# Designing a minibinder against RimM

The binder covers an exposed strand of RimM, a ribosome maturation factor from Gammaproteobacteria, together with the surrounding loops. The structures and outcomes below all come from computation, and none has been tested experimentally.

Target sequence: MADRIVVGKVRSPYGIRGWVWMDSFTDNPASVFEWLPWILTREADRLGRGIAVEQIETAPEIWRVRNKGYVVKLVGFSDRASVEALVNCLIEVGKSHLPQLSCDEFYWRDLEGCRVETVNKRVLGVVKQVIQTGANDVLVVRGDTDSIDQKERLVPFTRKTVPNIDLPKRLIRVDWDPDFL

Starting binder, 73 residues: HQHIFREQNEKFEYSLNVIIEGDEISLYLTARALIEDEGEDEDDESEEFIKEREEFRKIFLEKAKEFLEELAQ

Modelled complex:
């Protein structure tokens, strides 16, 4: 199986400035605009199978909902002639965008100020802020005088990296190499 | 892993997607129009729509710059 999945299809040109209609095949159709980059591929001609299909990497520059569908302007395509070649291309994205199992939900204010220790009980510091990314949030952990050092670290907030949170004790345990940036 | 910073006004929502894979960082800037522009088949974008989008893009990029600086620390 390829490392990519098909999530949509380019349809007809819309207007003269390089917009196209497109279909989203996902259950939440707008999710496709958050899964980046896009690889455009043509379905192989069955009679000509074995001919390499050109792949084009692009991304949505701007999109909008319109009537029963979506129109998008693709990075690198600015006129109708250039997008006519894209009609019926499949839109593929990497499998890494498949939804992860959710972490426990926490209010951001509840995480700020928590101490962060590795699973080996090395003290990394205190959560300075939580960066909301829409996919995985990121803990900004700043070392202090009680920590192994005074470095700032970006720790992904995922179940793999953050196996345990003890809010009554204001303690977050991370499975994270302190020497990893 | 993917990091997304978003801001919007009445007409546009911009998203900055930061994708970190090993040592490589990719940045993708995507806008969503929150309102319809003009008629369907004759006009794809008005000059006023384009101007307003570019004005907000500048404002967004100033805020996104702060986000990126904090992310790098």
């Amino acid at each position: 199986m390829a490392d990519r999945i098909v999530v949509g299809k380019v349809r007809s040109p819309y207007g003269i400035r390089g917009w196209v209609w497109m279909d989203s095949f996902t259950d939440n159709p707008a999710s496709v605009f958050e899964w980046l980059p896009w690889i455009l591929t043509r379905e192989a001609d069955r009679l000509g199978r074995g001919i390499a299909v050109e792949q084009i990497e692009t991304a949505p520059e701007i999109w909008r909902v319109r009537n029963k569908g979506y129109v998008v302007k693709l990075v690198g395509f600015s006129d109708r002639a250039s997008v006519e070649a894209l009609v019926n291309c499949l839109i593929e994205v990497g499998k890494s965008h498949l939804p992860q199992l959710s972490c426990d939900e926490f209010y951001w204010r509840d995480l700020e100020g928590c101490r962060v220790e590795t699973v080996n009980k090395r003290v990394l510091g205190v959560v300075k802020q939580v960066i909301q990314t829409g996919a995985n949030d990121v803990l900004v952990v700043r070392g202090d005088t009680d920590s192994i050092d005074q470095k700032e670290r970006l720790v992904p907030f995922t179940r793999k990296t953050v196996p345990n949170i003890d809010l009554p004790k204001r303690l977050i345990r991370v499975d994270w190499d302190p020497d990893f940036l | 892993h993917q990091h997304i910073f978003r801001e919007q006004n009445e007409k546009f929502e911009y998203s900055l997607n930061v994708i970190i894979e090993g040592d490589e960082i990719s940045l993708y800037l995507t806008a969503r129009a929150l309102i319809e522009d003009e008629g369907e088949d004759e006009d794809d974008e008005s000059e006023e729509f384009i101007k307003e989008r570019e004005e907000f893009r500048k404002i967004f990029l100033e805020k996104a710059k702060e986000f990126l600086e904090e992310l790098a620390q």

The binder's third strand pairs with target Glu61 and Trp63, while its first two strands reach target Glu34 and Leu36. An acidic binder loop faces target Arg17 and Arg66. Each trial modifies the parent sequence, meaning the best binder so far.

## Trial 1

Problem: Asn17Tyr/Glu36Ala/Arg53His/Leu71Ile: keep or toss, binding-wise?

Solution: Either; predicted binding is essentially unaffected, so the parent sequence stays. Binder Tyr17 and His53 preserve packing on target Leu36 and Ile62, respectively. Ala36 trades a salt bridge to target Arg66 for packing on Val65, and binder position 71 remains off the interface. The pose shifts, with gains and losses that may cancel.

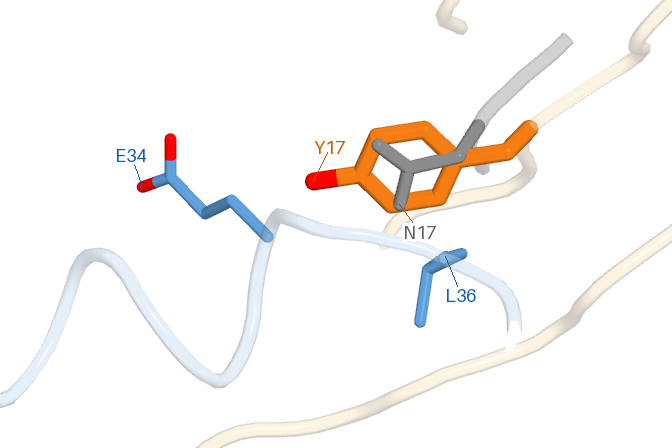
Asn17Tyr near target Glu34 and Leu36, with the old side chain gray, the new one orange and target residues blue. The close-ups each come from a single predicted structure, whose polar contacts are dashed; only those that persist from model to model count as bonds in the text.

## Trial 2

Problem: Can I order Asp44Glu without worrying about losing binding?

Solution: Yes, predicted binding holds steady, though the parent sequence stays. The longer loop residue keeps its salt bridge to target Arg17 and its hydrogen bonds, while exchanging packing on target Tyr14 for Trp19.

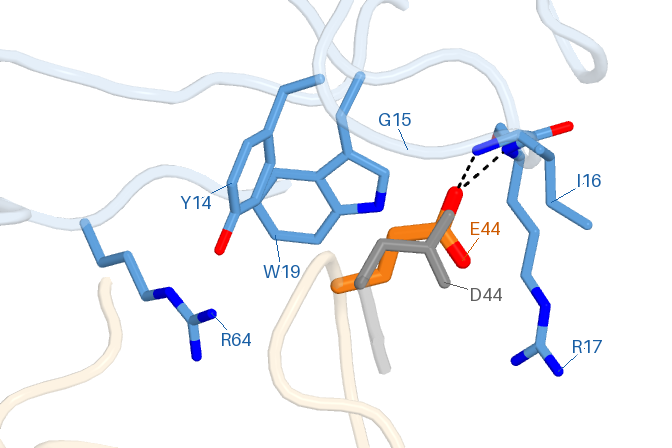
Asp44Glu near target Tyr14, Arg17 and Trp19.

## Trial 3

Problem: True or false: compared with the parent sequence, Ala33Glu/Asp44Glu changes binding very little.

Solution: False; predicted binding improves, and both substitutions carry forward. Binder Glu33 keeps alanine's backbone pairing with target Trp63, adding packing on Ile62 and a salt bridge to Arg64. Binder Glu45 also pairs with that arginine, while Glu44 retains only its bridge to target Arg17. Since Asp44Glu alone was neutral, the new charge at position 33 probably drives the gain.

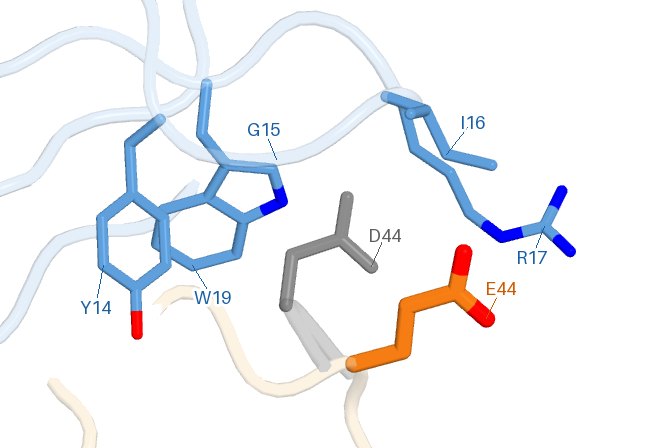
Asp44Glu beside target Ile16, Arg17 and Trp19.

## Trial 4

Problem: Is this a worse binder after Glu40Arg?

Solution: No, it is predicted to bind about the same, and the parent sequence stays. The loop glutamate only grazes target Arg66. In a shifted pose, arginine hydrogen-bonds to that residue through its own backbone, which needs no particular charge.

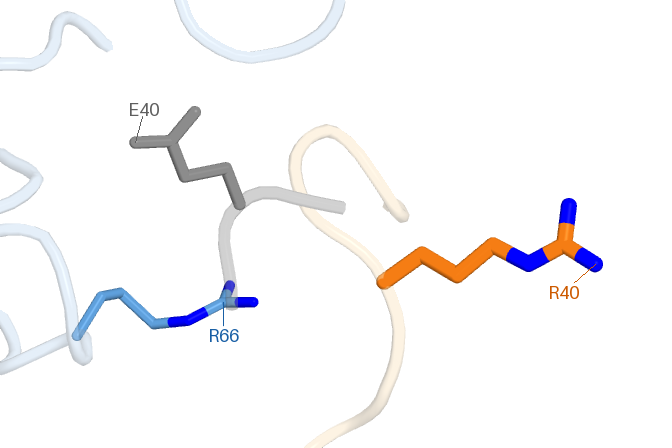
Glu40Arg near target Arg66, with the old binder overlaid on the new pose.

## Trial 5

Problem: Arg53Met: keep or toss, binding-wise?

Solution: Toss; predicted binding worsens. From the binder's helix, arginine packs on target Ile62, whereas methionine merely brushes Glu61. The pose shifts and binder Glu45 loses its bridge to target Arg64, suggesting that Arg53 helps seat neighboring contacts.

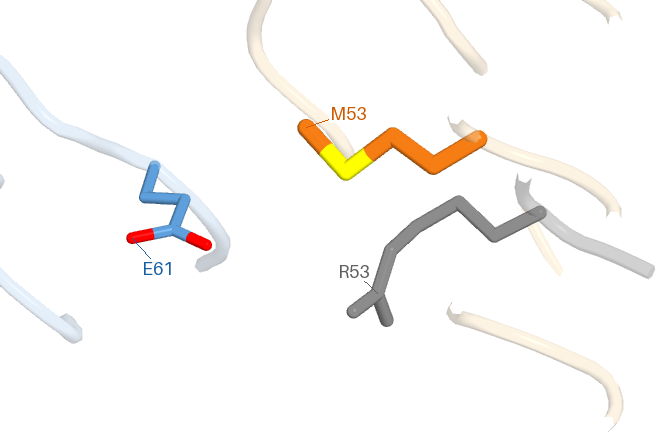
Arg53Met near target Glu61, with the old binder overlaid on the new pose.

## Trial 6

Problem: Can I order Glu40Gln without risking binding?

Solution: Yes, binding is expected to hold steady; the parent sequence stays. Glutamine gives up only a marginal contact with target Arg66, again suggesting that this charge is dispensable.

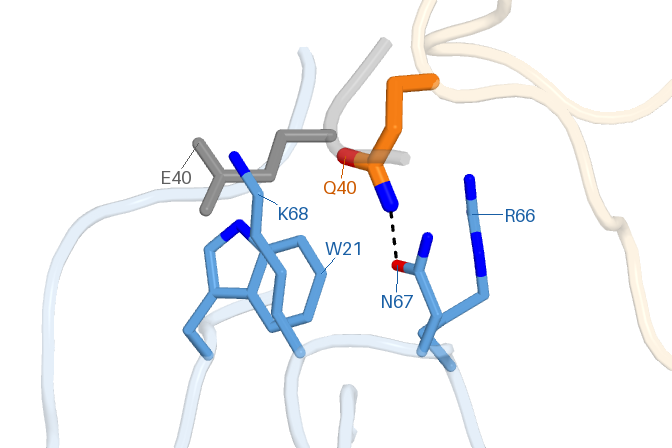
Glu40Gln near target Arg66, Asn67 and Lys68.

## Trial 7

Problem: True or false: Tyr28Val/Ile35Ala/Glu38Trp/Arg53Gln changes binding very little.

Solution: False; predicted binding deteriorates sharply, so the set is dropped. No reliable pose emerges. In the parent sequence, Tyr28 covers target Leu36, Pro37 and Ala59, and Arg53 rests on target Ile62; binder positions 35 and 38 make little or no contact. Valine may be too small to replace the ring, but no substitution is isolated.

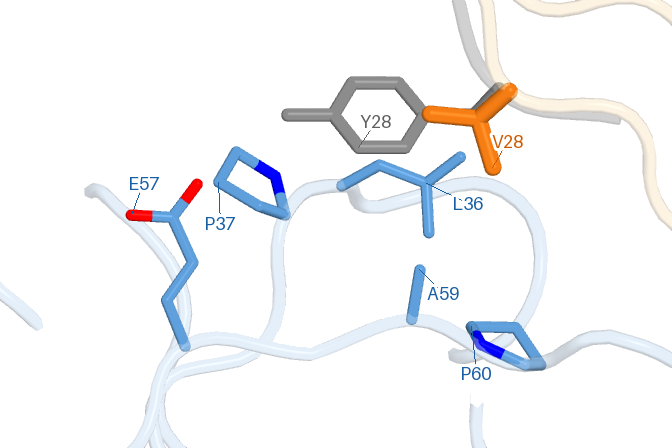
Tyr28Val near target Leu36, Pro37 and Ala59.

## Trial 8

Problem: Is this a worse binder after Thr30Ala?

Solution: Yes, it is predicted to bind far worse and is discarded. Threonine, on the pairing strand, packs against target Pro60 and hydrogen-bonds to its backbone. Alanine lacks the hydroxyl and hardly reaches it. Binder Ala31 and Arg53 also lose target Ile62, so threonine probably anchors this region.

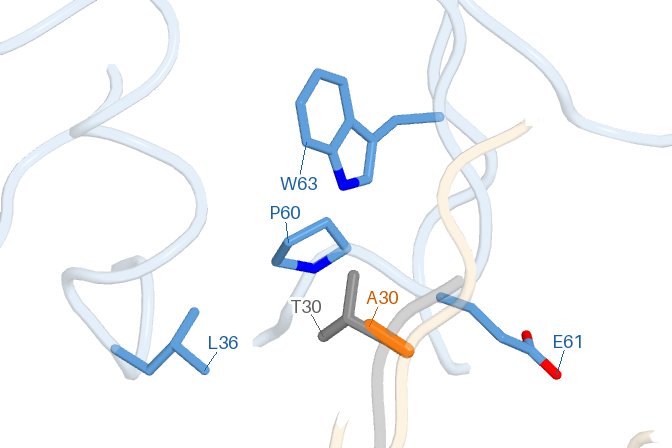
Thr30Ala near target Pro60, Glu61 and Trp63.

## Trial 9

Problem: Asn17Thr/Thr30Asn/Ile35Leu/Asp37Ile: keep or toss?

Solution: Toss; predicted binding worsens greatly. Binder Asn30, although polar, loses the hydrogen bond to target Pro60 and packs on Glu61 instead. Binder Ile37 forfeits salt bridges to target Arg64 and Arg66. Either loss could matter. Binder Thr17 still meets target Leu36, and position 35 still has no steady contact.

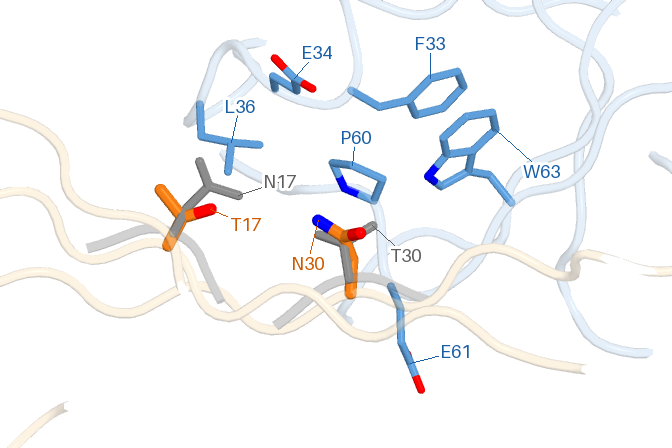
Thr30Asn and Asn17Thr near target Leu36, Pro60 and Glu61.

## Trial 10

Problem: Can I order Gln2Arg without losing binding?

Solution: Yes, predicted binding is about level, and the parent sequence stays. Both side chains can donate a hydrogen bond from the first strand to the backbone of target Glu34. Binder Glu21 gains contact with target His97, to no evident benefit.

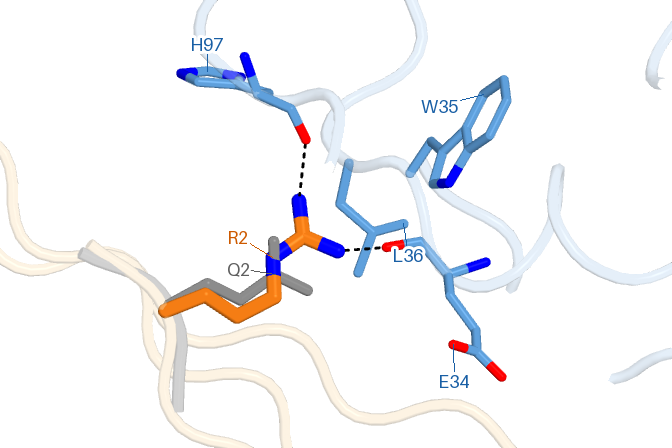
Gln2Arg near target Glu34 and His97, with the old binder overlaid on the new pose.

## Trial 11

Problem: True or false: Leu29Met changes binding very little.

Solution: False; predicted binding deteriorates, and leucine stays. Both residues only skim target Pro60 and Glu61, so direct contacts do not explain this. Binder Glu33 and Arg53 lose target Ile62, hinting at an indirect effect on the pairing strand.

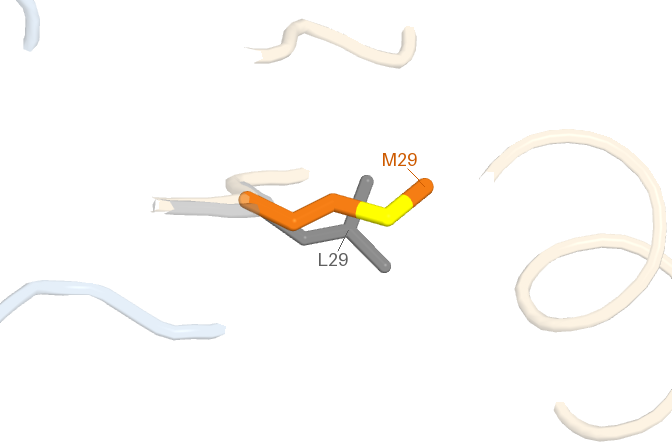
Leu29Met, with no target residue close enough to draw.

## Trial 12

Problem: Is this a worse binder after Ile25Thr?

Solution: No, it is predicted to bind better and becomes the parent sequence. Neither side chain, on the third strand, steadily touches the target. Binder Glu40 gains a backbone hydrogen bond to target Arg66, but the contacts leave the cause unclear.

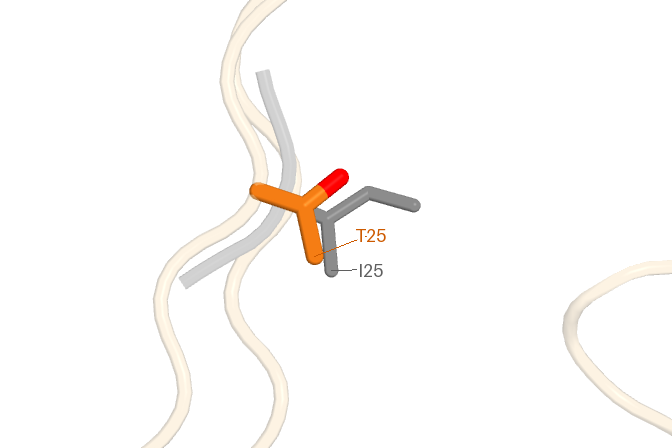
Ile25Thr, with no target residue within drawing range.

## Trial 13

Problem: Arg53Phe: keep or toss, binding-wise?

Solution: Toss; predicted binding falls steeply. Phenylalanine still packs on target Ile62, but binder Glu33 no longer does, and hydrogen bonds to target Glu34 and Arg66 disappear. Hydrophobic contact alone apparently cannot replace arginine.

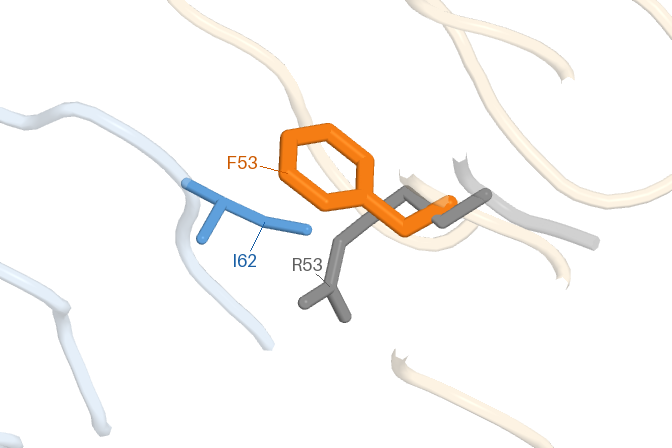
Arg53Phe beside target Ile62.

## Trial 14

Problem: Can I order Arg53Gly without worrying about binding?

Solution: No, predicted binding drops, so arginine stays. Having no side chain, glycine loses the packing on target Ile62, and it may also loosen the helix.

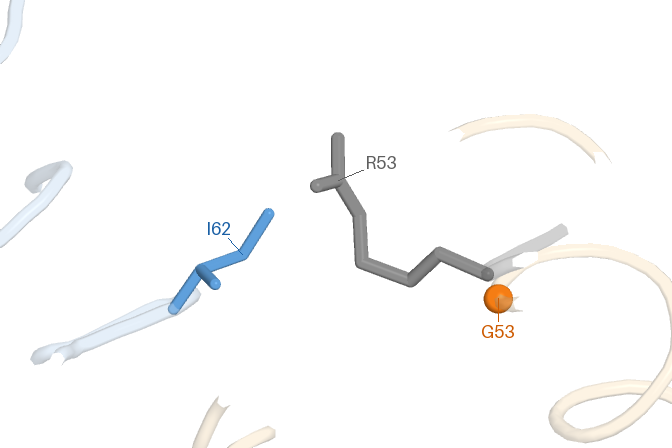
Arg53Gly beside target Ile62.

## Trial 15

Problem: True or false: Asn17Phe/Ile35Phe/Asp43Tyr/Arg53Met changes binding very little.

Solution: False; predicted binding deteriorates greatly, and the set is dropped. Binder Phe17 adds packing on target Glu34, Phe35 largely withdraws from target Arg64, and Tyr43 swaps a hydrogen bond to target Tyr14 for packing on Arg64. Binder Thr30 loses its hydrogen bond to target Pro60. Met53 still touches target Ile62, but was unfavorable alone and may contribute.

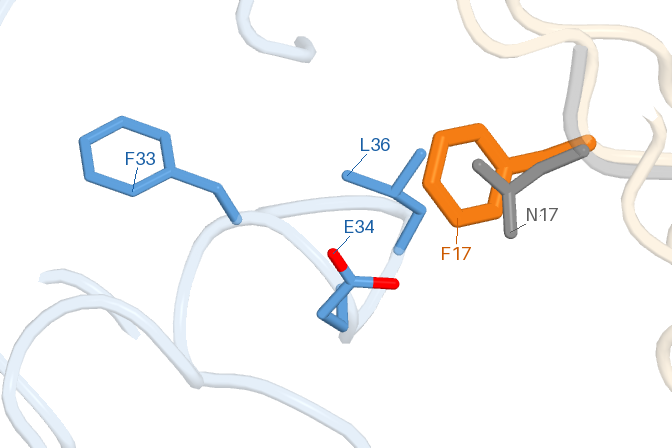
Asn17Phe near target Phe33, Glu34 and Leu36.

## Trial 16

Problem: Is this a worse binder after Ile19Arg/Ala31Phe/Arg32Gln/Glu38Asp?

Solution: Yes, it is predicted to bind far worse and is discarded. No dependable pose is found. Originally, these four positions pack on target Leu36, Ile62, Trp63 and Asn67, respectively. A charge against leucine or a bulky ring crowding the paired strands could be responsible.

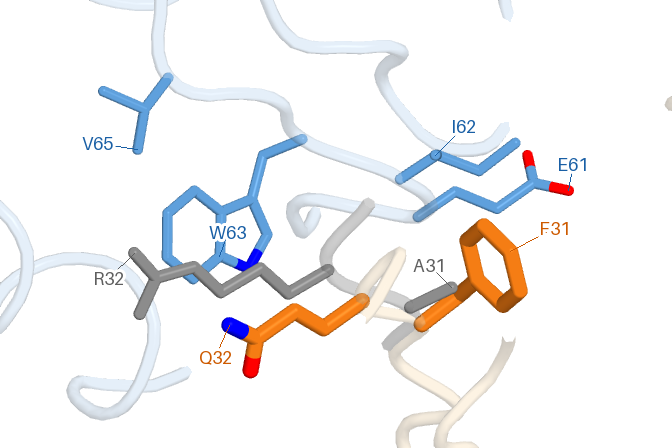
Ala31Phe and Arg32Gln near target Glu61, Ile62 and Trp63.

## Trial 17

Problem: Glu38Lys/Arg53Gln: keep or toss?

Solution: Toss; predicted binding worsens greatly. Binder Lys38 loses glutamate's packing on target Asn67 and brings positive charge toward a basic patch. Gln53 retains target Ile62, though binder Glu33 loses it. Their separate effects are unknown.

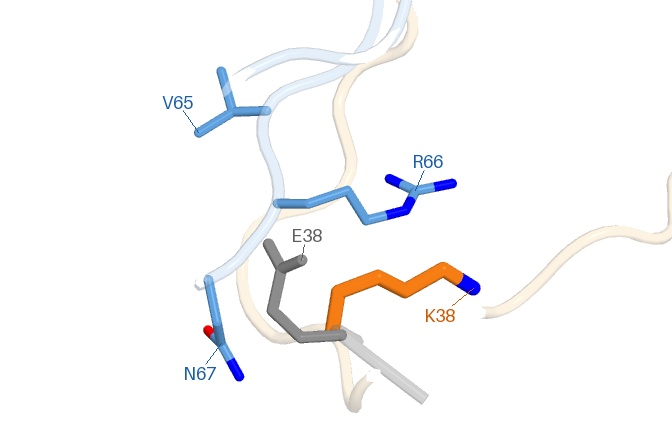
Glu38Lys near target Val65, Arg66 and Asn67.

## Trial 18

Problem: Can I order His1Gln/Arg6Lys/Arg32His/Glu66Lys without losing binding?

Solution: Yes, binding is expected to improve, and all four carry forward. Binder Lys6 preserves the salt bridge to target Glu34, and His32 still packs on target Trp63. Binder positions 1 and 66 make no steady contact. Binder Asp37 gains a salt bridge to target Arg64 and backbone pairing with Val65, which may help, but no single substitution can be credited.

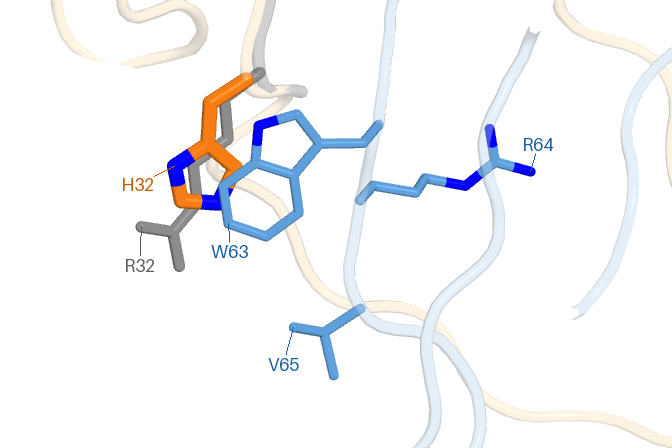
Arg32His near target Trp63, Arg64 and Val65.

## The resulting binder

The best design comes from trial 18. It has a confidently modelled interface and is predicted to bind far better than the starting binder.

Final sequence: QQHIFKEQNEKFEYSLNVIIEGDETSLYLTAHELIEDEGEDEDEESEEFIKEREEFRKIFLEKAKKFLEELAQ

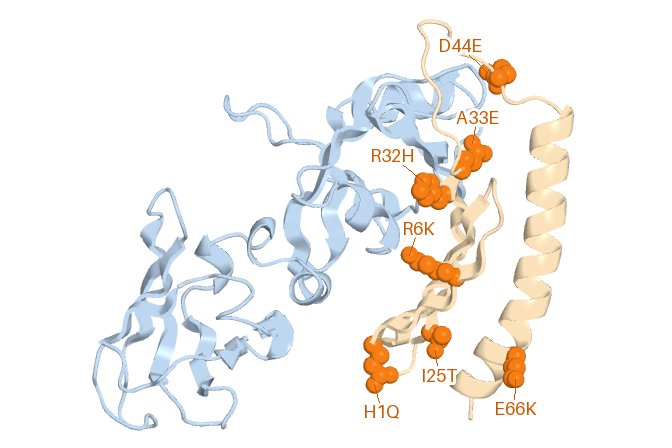
The final complex, with the target pale blue, the binder pale orange and side chains that differ from the start as orange spheres.

## What RimM wants from a binder

The predictions favor a strand paired with target Glu61 and Trp63, carrying threonine at binder position 30 for target Pro60 and glutamate at 33 for target Arg64. Acidic binder residues at 37, 42, 44 and 45 complement target Arg17, Arg64, Arg66 and Arg80. Binder position 6 supplies a positive charge for target Glu34, while Ile19 and Tyr28 cover target Leu36. Binder positions 2 and 40 tolerate the changes tried.

The predictions also favor keeping binder Leu29 and Arg53; histidine at 53 is tolerated, but is tried only in combination. Avoid losing the Thr30 hydrogen bond or putting methionine, phenylalanine or glycine at 53. On weaker evidence from combined substitutions, avoid shrinking Tyr28, enlarging Ala31 or removing the negative charges at binder positions 37 and 38.